This is a nanobody design run against Protein F-93.

Target sequence: MKSTPFFYPEAIVLAYLYDNEGIATYDLYKKVNAEFPMSTATFYDAKKFLIQEGFVKERQERGEKRLYLTEKGKLFAISLKTAIETYKQIKKR

Starting nanobody, numbered sequentially along the chain: QVQLQESGGGLVQAGGSLRLSCAASGTLDNILFMGWYRQAPGKERELVASITILGTTNYADSVKGRFTISRDNAKNTVYLQMNSLKPEDTAVYYCAVLSFGPSGRGRFYLYWGQGTQVTVSS

Here is the predicted structure of the unmutated complex.
């Protein structure tokens, strides 16, 4: 975990899913990694945690694994997204 | 090891105001955000308002302009000022905290309060 000790990978991943339900898992990784660099191992560990704790679910659809928020995940995803967007604005310079 | 205690609920006439407080006790290292959620009978729990460690707020559309969330980081306390209350605001209000665990554990923890009843009579 690098450059963002304030935000853990699982918080970032959950936040990015807010506007991206149904996205293929690797496509979410690409979106996250573009702004918050992390290894694939880190990303997939964060996904595993989120599924295990009931924030996220994964379904096999049209030949790809796709990610969705659970009802629990929906309660928190927007607040995390807002926090991350605020952080990005503060750090833009 | 973390407990949240809500206070400030009660019965109030429509148009009135209430101020909810939620104090966190125990060991909290990094509070990512604190928020208020509500659940009316027969309905799903919903976000009312949240405030992040950076001070950014989020509000449900149904309460925008009437409710204000604020926090005191030194006390680990969040407040919800509820003005112009309507009967449809009647619900149990829950405080929630999302915090990262102690020293290098790396996982966030979700804590809920036990709830405080708000009843708005017409």
């Amino acid at each position: 975990m690098k450059s963002t000790p304030f935000f853990y990978p699982e918080a970032i991943v959950l936040a990015y899913l807010y506007d991206n339900e149904g996205i293929a898992t690797y496509d979410l990784y690409k979106k996250v990694n573009a702004e918050f660099p992390m290894s694939t191992a880190t990303f997939y560990d964060a996904k595993k945690f989120l599924i295990q704790e009931g924030f996220v679910k994964e379904r096999q659809e049209r030949g790809e694994k796709r990610l969705y928020l659970t009802e629990k995940g929906k309660l928190f995803a927007i607040s995390l997204k807002t926090a991350i967007e605020t952080y990005k604005q503060i750090k833009k310079r | 090891q973390v407990q949240l205690q809500e206070s400030g609920g009660g019965l109030v006439q429509a148009g009135g105001s209430l101020r909810l407080s939620c104090a966190a006790s125990g060991t909290l290292d990094n509070i990512l955000f604190m928020g208020w959620y509500r659940q009316a009978p027969g309905k799903e729990r919903e976000l009312v308002a949240s405030i992040t460690i950076l001070g950014t707020t989020n509000y449900a559309d149904s309460v925008k302009g009437r409710f204000t969330i604020s926090r005191d980081n030194a006390k680990n306390t969040v407040y919800l000022q509820m003005n112009s209350l309507k009967p449809e605001d009647t619900a149990v209000y829950y405080c929630a905290v999302l915090s990262f665990g102690p020293s290098g554990r790396g996982r966030f923890y979700l804590y809920w309060g036990q709830g405080t009843q708000v009843t708005v009579s017409s």

Both the structures and the binding effects described here are computed estimates, not measurements, and only experiments could confirm them.

The first variant was p.Leu32Val/p.Leu98Phe, made on the starting nanobody as the template. Leu32, in CDR1, lay against target residues Phe6, Phe7 and Leu80, while Leu98, in CDR3, touched only target Leu80. The pair was a better predicted binder and became the new template. Val32 now made only light contact with Phe7, Leu80 and Ala83, whereas Phe98 reached Phe76 as well as Leu80. The added aromatic contact may have helped, but the two changes were not separated here.

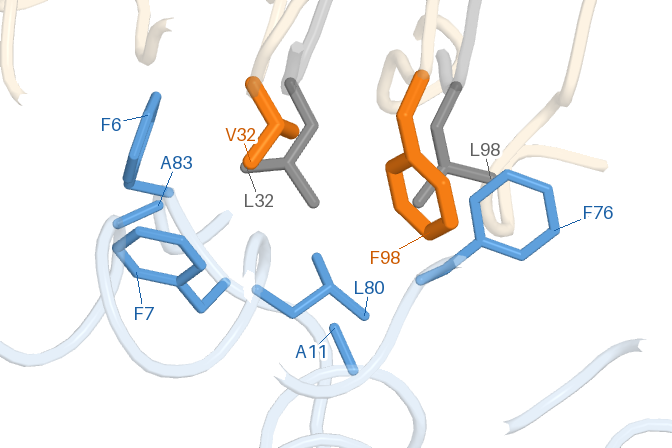
The p.Leu32Val/p.Leu98Phe changes, with the old side chains in gray, the new ones in orange and target residues, including Phe7, Phe76 and Leu80, in blue. Throughout, dashed lines are the polar contacts of just the one model drawn; the discussion ignores those that don't recur across predictions.

Next came p.Thr52Leu in CDR2. Thr52 sat against Thr82 and Ala83 on the target. The change was predicted to be damaging, and the template was kept. Leu52 still met both target residues, but the neighboring binder residue Leu54 lost its contacts with target Thr86 and Ile90. The bulkier leucine probably disturbed its neighbor's fit.

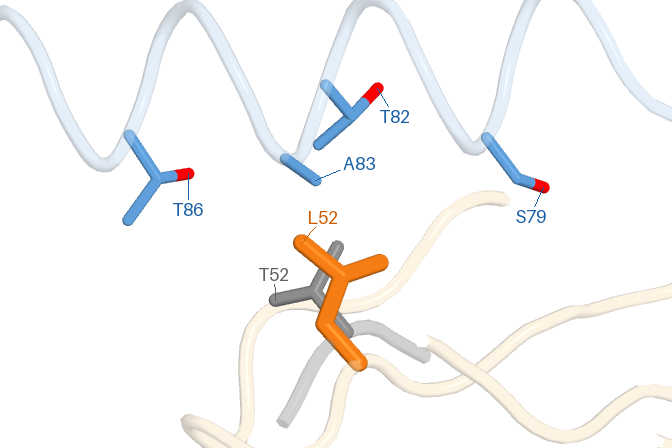
The p.Thr52Leu change beside target residues Ser79, Thr82, Ala83 and Thr86.

The p.Arg107Ile/p.Phe108Val variant altered two adjacent CDR3 positions. Arg107 formed a salt bridge with target Glu10 and lay against Phe49; Phe108 was surrounded by target Glu10, Phe49, Leu50 and Phe55. The variant was predicted to bind far more weakly and was dropped. The model could not place it reliably, so its new contacts cannot be read. Losing a positive charge and a large aromatic ring together offers a likely explanation, without showing which mattered more.

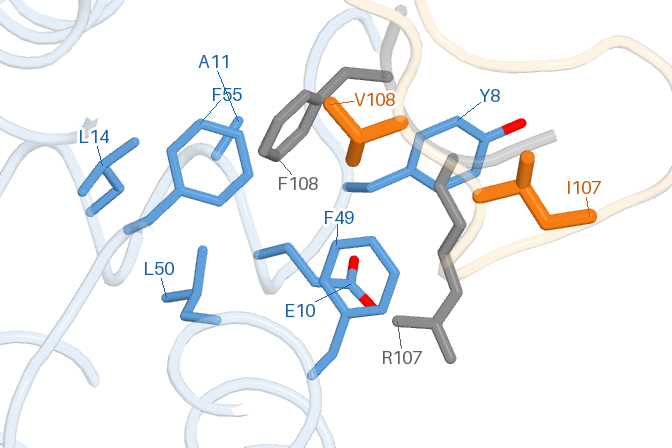
The p.Arg107Ile/p.Phe108Val changes, with target residues including Glu10, Phe49, Leu50 and Phe55.

In p.Phe98Leu/p.Gly101Ser, one change restored the original leucine at position 98. Phe98 contacted target Phe76 and Leu80, and the backbone of Gly101 hydrogen-bonded to target Tyr8. Predicted affinity was lower, so neither change was carried forward. Leu98 kept Leu80 but lost Phe76, and Ser101 made only slight contact with Tyr8 in place of the hydrogen bond. Either loss could have contributed.

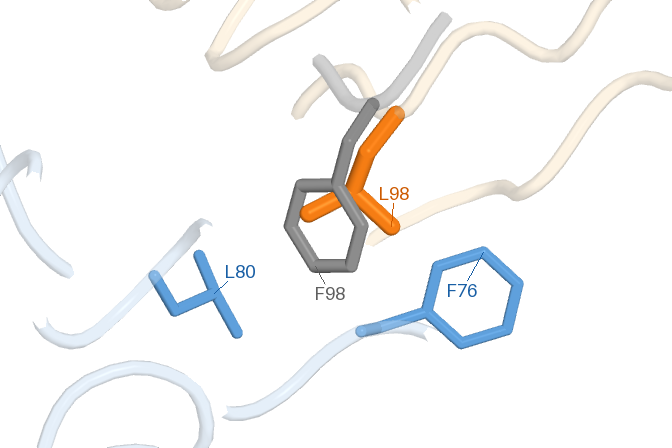
The p.Phe98Leu change near target residues Phe76 and Leu80.

The p.Val32Leu variant restored the other original residue, this time on its own. Val32 had only light contacts with target Phe7, Leu80 and Ala83. The variant was a poorer predicted binder, and Val32 remained in the template. Leu32 rested more firmly on Phe7 but no longer met Leu80 or Ala83, while binder Ile53 gained contact with target Pro5. With Phe98 present, the smaller valine probably fitted better than leucine.

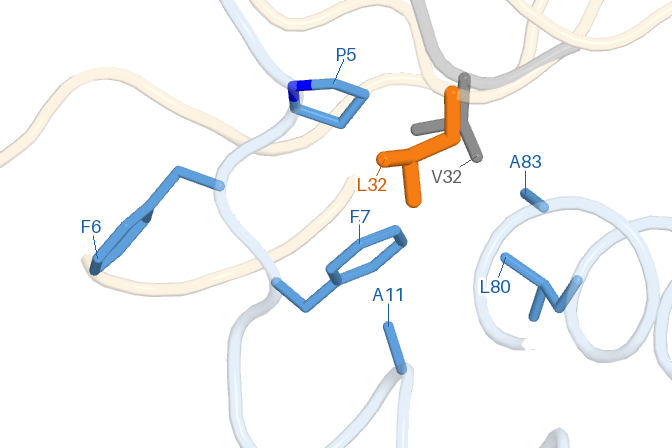
The p.Val32Leu change, with target residues including Phe7, Leu80 and Ala83.

The p.Ile31Ser/p.Phe108Ile variant joined a CDR1 change to one in CDR3. Ile31 had no lasting contact with the target; Phe108 filled the space among target Glu10, Phe49, Leu50 and Phe55. The result was a large predicted loss, and the template did not change. No dependable placement emerged for either new residue. Isoleucine is greasy but lacks an aromatic ring, which may be why it could not replace Phe108, although the serine change clouds the comparison.

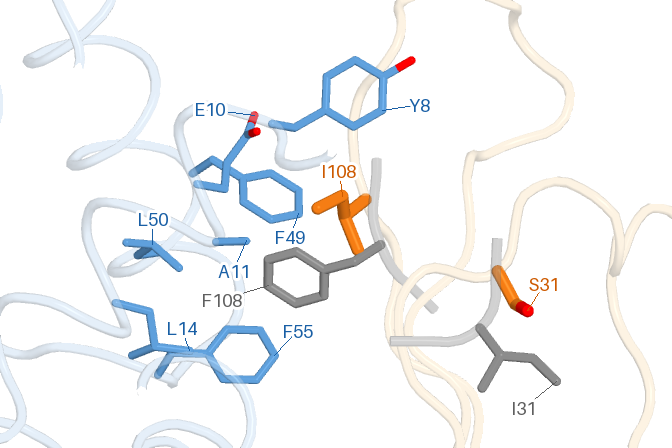
The p.Ile31Ser/p.Phe108Ile changes, with target residues including Glu10, Phe49, Leu50 and Phe55.

With p.Leu110Val, a CDR3 side chain was shortened. Leu110 rested on target Phe76. This variant was predicted to bind more tightly and became the template. Val110 kept the same contact, so the direct interface explains little. Binder Glu44 no longer sat close to target Glu71, and easing that repulsion between two negative charges may have contributed.

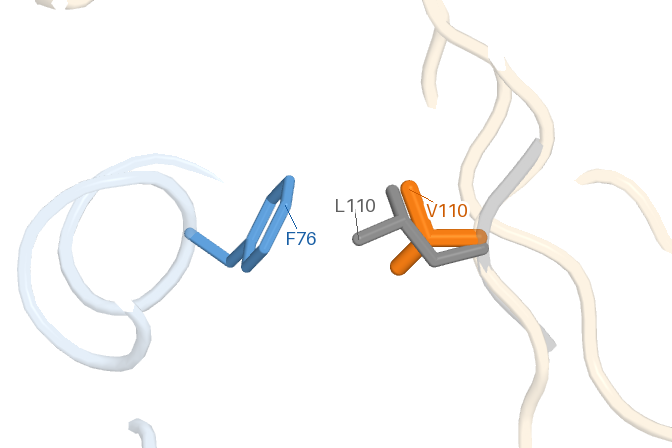
The p.Leu110Val change beside target residue Phe76.

The p.Phe33Tyr/p.Gly106Tyr variant put tyrosines in CDR1 and CDR3. Phe33 lay against target Phe76, Ser79 and Leu80, while Gly106 only brushed Tyr8. The pair was predicted to be severely damaging and was not kept. Tyr33 gained a hydrogen bond to Ser79 and met Thr82 and Ala83, but lost Phe76 and Leu80. Tyr106 formed a backbone-to-backbone hydrogen bond with Tyr8. The whole pose also shifted: binder Ser50 lost its hydrogen bond to target Ser79, and Tyr37 lost its bond to the backbone of target Leu75. The new polar contacts apparently did not repay those losses.

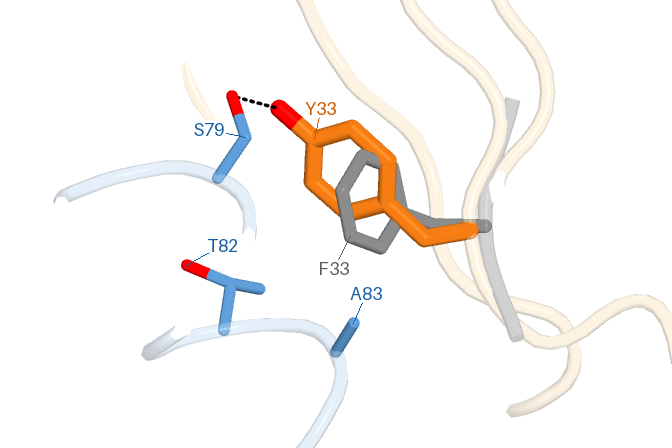
The p.Phe33Tyr change, with the old binder laid onto the new pose and target residues Ser79, Thr82 and Ala83 shown.

In p.Phe33Asn/p.Asn58Thr, the first change again replaced the phenylalanine facing target Phe76, Ser79 and Leu80. The second replaced Asn58 in CDR2, which touched Ile78 and Thr82 and hydrogen-bonded to Thr82. Predicted affinity was much lower, and the template stood. The complex could not be modelled with confidence. A small polar asparagine is a poor substitute for phenylalanine against a partly greasy surface, but the share owed to p.Asn58Thr is unknown.

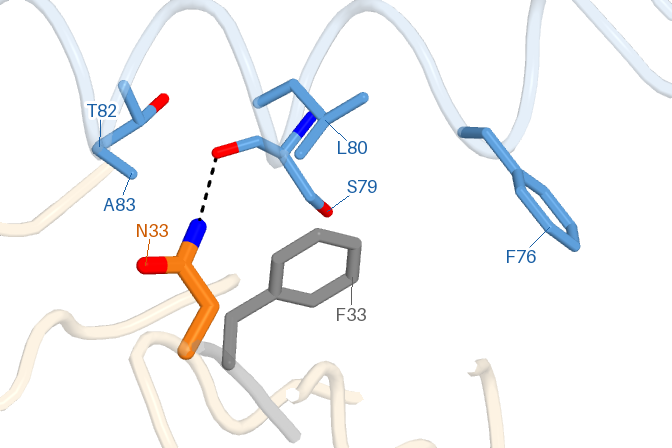
The p.Phe33Asn change, with target residues including Phe76, Ser79 and Leu80.

The p.Thr56Val variant tested a CDR2 threonine that touched target Thr82 and hydrogen-bonded to Thr86. It was predicted to be tolerated, with affinity essentially unchanged, and the template was retained. Val56 still met Thr82 but gave up the hydrogen bond; elsewhere, binder Arg107 lost its salt bridge with target Asp45. Valine is close to threonine in size, so preserved shape may have offset the lost polarity.

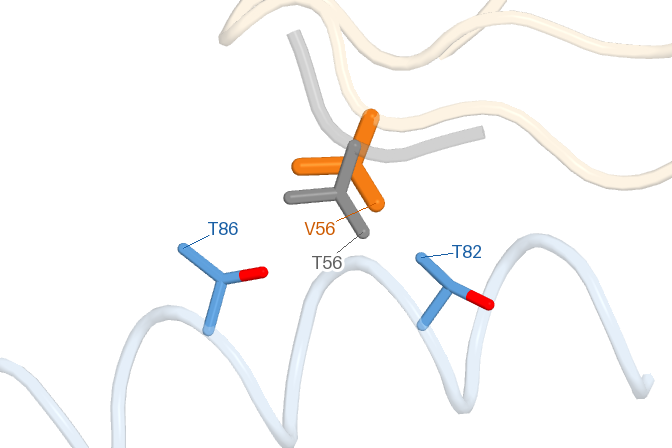
The p.Thr56Val change beside target residues Thr82 and Thr86.

The next variant was p.Asn58Met/p.Phe98Tyr. Asn58 contacted target Ile78 and Thr82, with a hydrogen bond to the latter, and Phe98 covered Phe76 and Leu80. The combination was predicted to bind much more weakly and was set aside. Met58 kept Ile78 but lost Thr82 altogether, while Tyr98 preserved both of its predecessor's contacts. Binder Phe108 also lost target Ala11. The missing polar partner for Thr82 is a plausible cause, though the added hydroxyl at position 98 cannot be excluded.

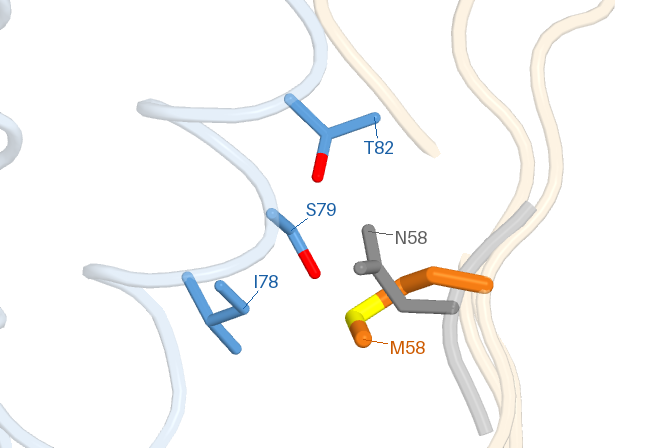
The p.Asn58Met change near target residues Ile78, Ser79 and Thr82.

The p.Phe33Ala/p.Leu54Glu variant trimmed the CDR1 phenylalanine that met target Phe76, Ser79 and Leu80, and put a negative charge in CDR2 where Leu54 had touched Thr86 and Ile90. A large predicted loss followed, leaving the template as it was. Neither new residue could be placed with confidence. Alanine removes most of the phenylalanine's bulk, and glutamate is poorly suited to a greasy neighbor such as Ile90; either or both may be responsible.

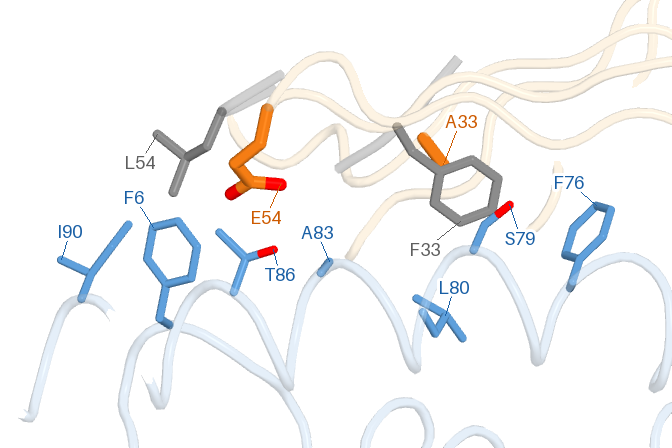
The p.Phe33Ala/p.Leu54Glu changes, with target residues including Phe76, Leu80, Thr86 and Ile90.

Position 110 was revisited with p.Val110Pro. Val110 sat against target Phe76. The change was predicted to be damaging, and valine stayed in the template. Pro110 touched the same target residue, so the listed contacts do not account for the loss. Proline restricts the backbone, which may have strained this part of CDR3.

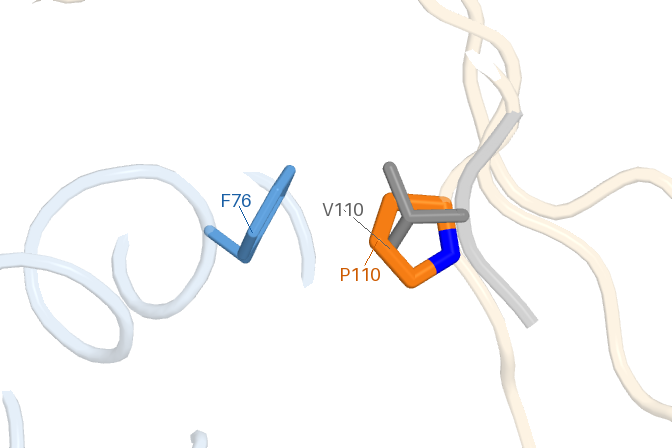
The p.Val110Pro change beside target residue Phe76.

The p.Thr52Ile variant returned to the CDR2 threonine facing target Thr82 and Ala83. Its predicted affinity was about equal to the template's, and it was not adopted. Ile52 kept both contacts and added Ser79; binder Glu44 moved against target Glu71, and Asn58 lost Ile78. Like threonine, isoleucine branches next to the backbone, whereas leucine branches farther out. That may be why it was accepted here when leucine was not.

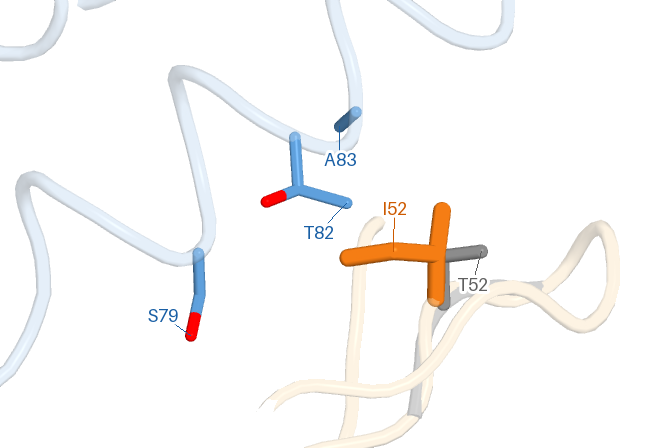
The p.Thr52Ile change beside target residues Ser79, Thr82 and Ala83.

The p.Phe100Met/p.Val110Gln variant made two changes in CDR3. Phe100 touched target Phe6, Phe7, Tyr8 and Ala11, and Val110 met Phe76. Together they were predicted to be advantageous, and the variant became the template. Met100 kept Phe7, Tyr8 and Ala11 but not Phe6, while Gln110 held Phe76 and added Phe55. The longer glutamine may have helped by reaching a second aromatic residue, but the separate effects are unknown.

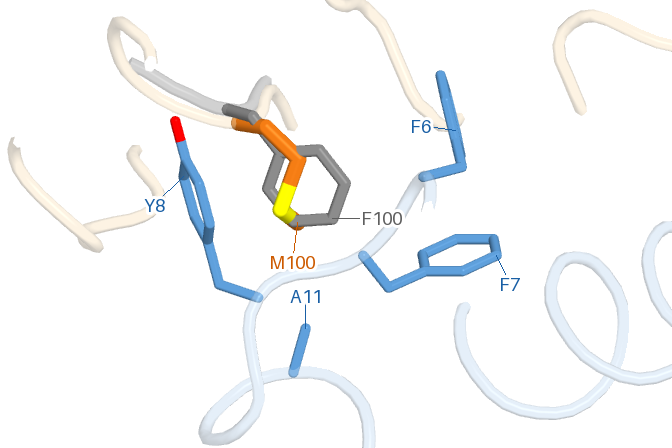
The p.Phe100Met change near target residues Phe6, Phe7, Tyr8 and Ala11.

The p.Phe108Ser variant changed the central CDR3 phenylalanine alone. Phe108 was packed among target Glu10, Ala11, Phe49, Leu50 and Phe55. Predicted affinity was far lower, and the template kept its phenylalanine. The model found no trustworthy position for the altered complex. Serine is small and polar, so it probably could not fill the space left by the ring.

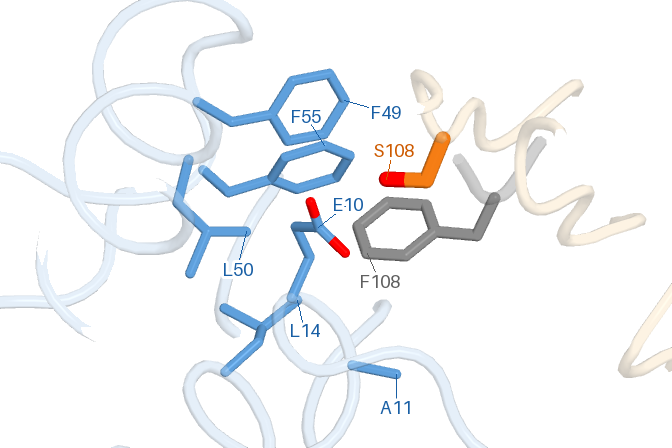
The p.Phe108Ser change, with target residues including Glu10, Ala11, Phe49, Leu50 and Phe55.

In p.Gly106Ser/p.Phe108Gln, Gly106 had only faint contact with target Tyr8 and Glu10, while Phe108 had the same five neighbors as before. The variant was a far poorer predicted binder and was rejected. The backbone of Ser106 gained a hydrogen bond to Tyr8, but Gln108 had no lasting target contact. Binder Pro102 lost its own backbone hydrogen bond to Tyr8, and Gln110 lost Phe55. A polar side chain probably could not replace the greasy contacts of Phe108.

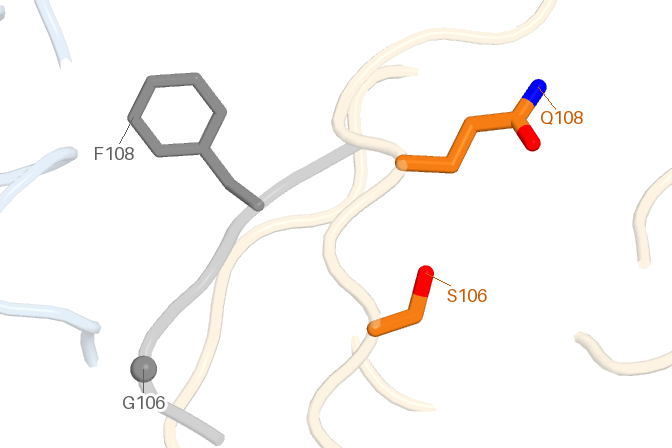
The p.Gly106Ser/p.Phe108Gln changes, with the old binder laid onto the new pose and no target residue close enough to be drawn.

The p.Phe98Gly/p.Phe108Tyr variant altered two CDR3 aromatics. Phe98 covered target Phe76 and Leu80; Phe108 lay among Glu10, Ala11, Phe49, Leu50 and Phe55. The pair was predicted to be strongly damaging, and the template was unchanged. The modelled placement was too uncertain to interpret. Glycine removes the whole side chain at position 98, a likely problem, so this result does not show whether tyrosine alone would work at position 108.

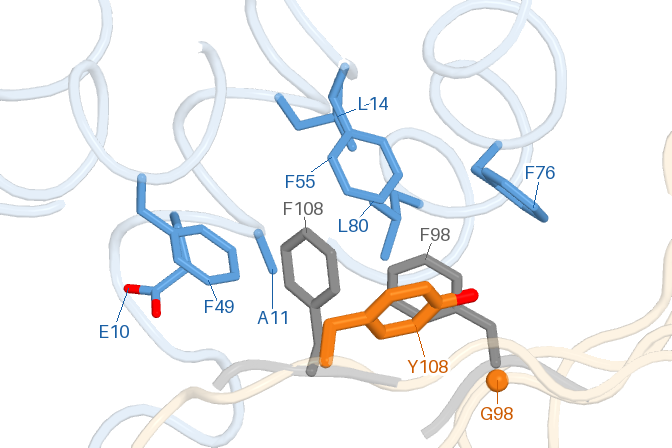
The p.Phe98Gly/p.Phe108Tyr changes, with the variant laid onto the earlier design's pose and target residues including Glu10, Phe49, Phe76 and Leu80 shown.

The p.Phe33Leu/p.Ser50Arg variant paired CDR1 with CDR2. Phe33 met target Phe76, Ser79 and Leu80, and Ser50 hydrogen-bonded to Ser79. It was predicted to bind far more weakly, and the template was left in place. Once more, no confident arrangement was found. Leucine lacks the aromatic ring, and arginine brings both bulk and charge where a small serine had fitted; the two effects cannot be divided.

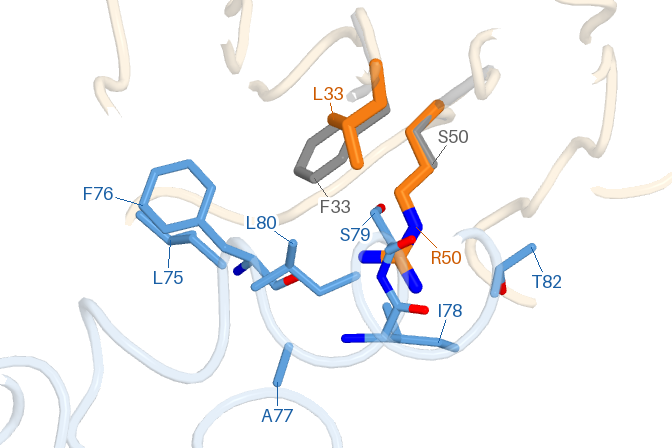
The p.Phe33Leu/p.Ser50Arg changes, with the variant laid onto the earlier design's pose and target residues including Phe76, Ser79 and Leu80 shown.

The best predicted binder was therefore the p.Phe100Met/p.Val110Gln variant, which also carried Val32 and Phe98. Its predicted gain over the starting nanobody was large.

Final design: QVQLQESGGGLVQAGGSLRLSCAASGTLDNIVFMGWYRQAPGKERELVASITILGTTNYADSVKGRFTISRDNAKNTVYLQMNSLKPEDTAVYYCAVFSMGPSGRGRFYQYWGQGTQVTVSS

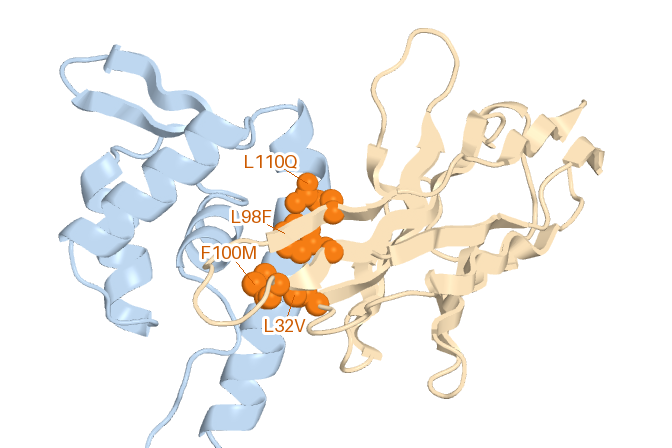
The whole final complex, with the target in pale blue, the binder in pale orange and the side chains that differ from the start as orange spheres.

For this target, the predictions favor a binder with a large aromatic side chain at position 108, set among target Glu10, Ala11, Phe49, Leu50 and Phe55. Serine alone was severely damaging there, and valine, isoleucine, glutamine and tyrosine all failed in combinations. Phe33 and Phe98 also appear valuable against Phe76 and Leu80, although every loss at those positions came with a second change.

Around this core, the predictions favor small or polar residues that match their surroundings: Ser50 near target Ser79, Asn58 near Thr82, and Arg107 opposite the negative charge of Glu10. The evidence for each comes from paired changes. Position 32 favored valine over leucine once Phe98 was present. Position 52 accepted threonine or isoleucine but not leucine, and position 56 tolerated valine.

At position 110, valine improved on leucine, proline was unfavorable, and glutamine succeeded alongside Met100. The main things to avoid are losing bulk at position 108 and, more tentatively, shrinking Phe33 or placing a charge at position 54 near target Ile90. New hydrogen bonds are no guarantee either: variants that gained them still fared badly when established contacts were lost.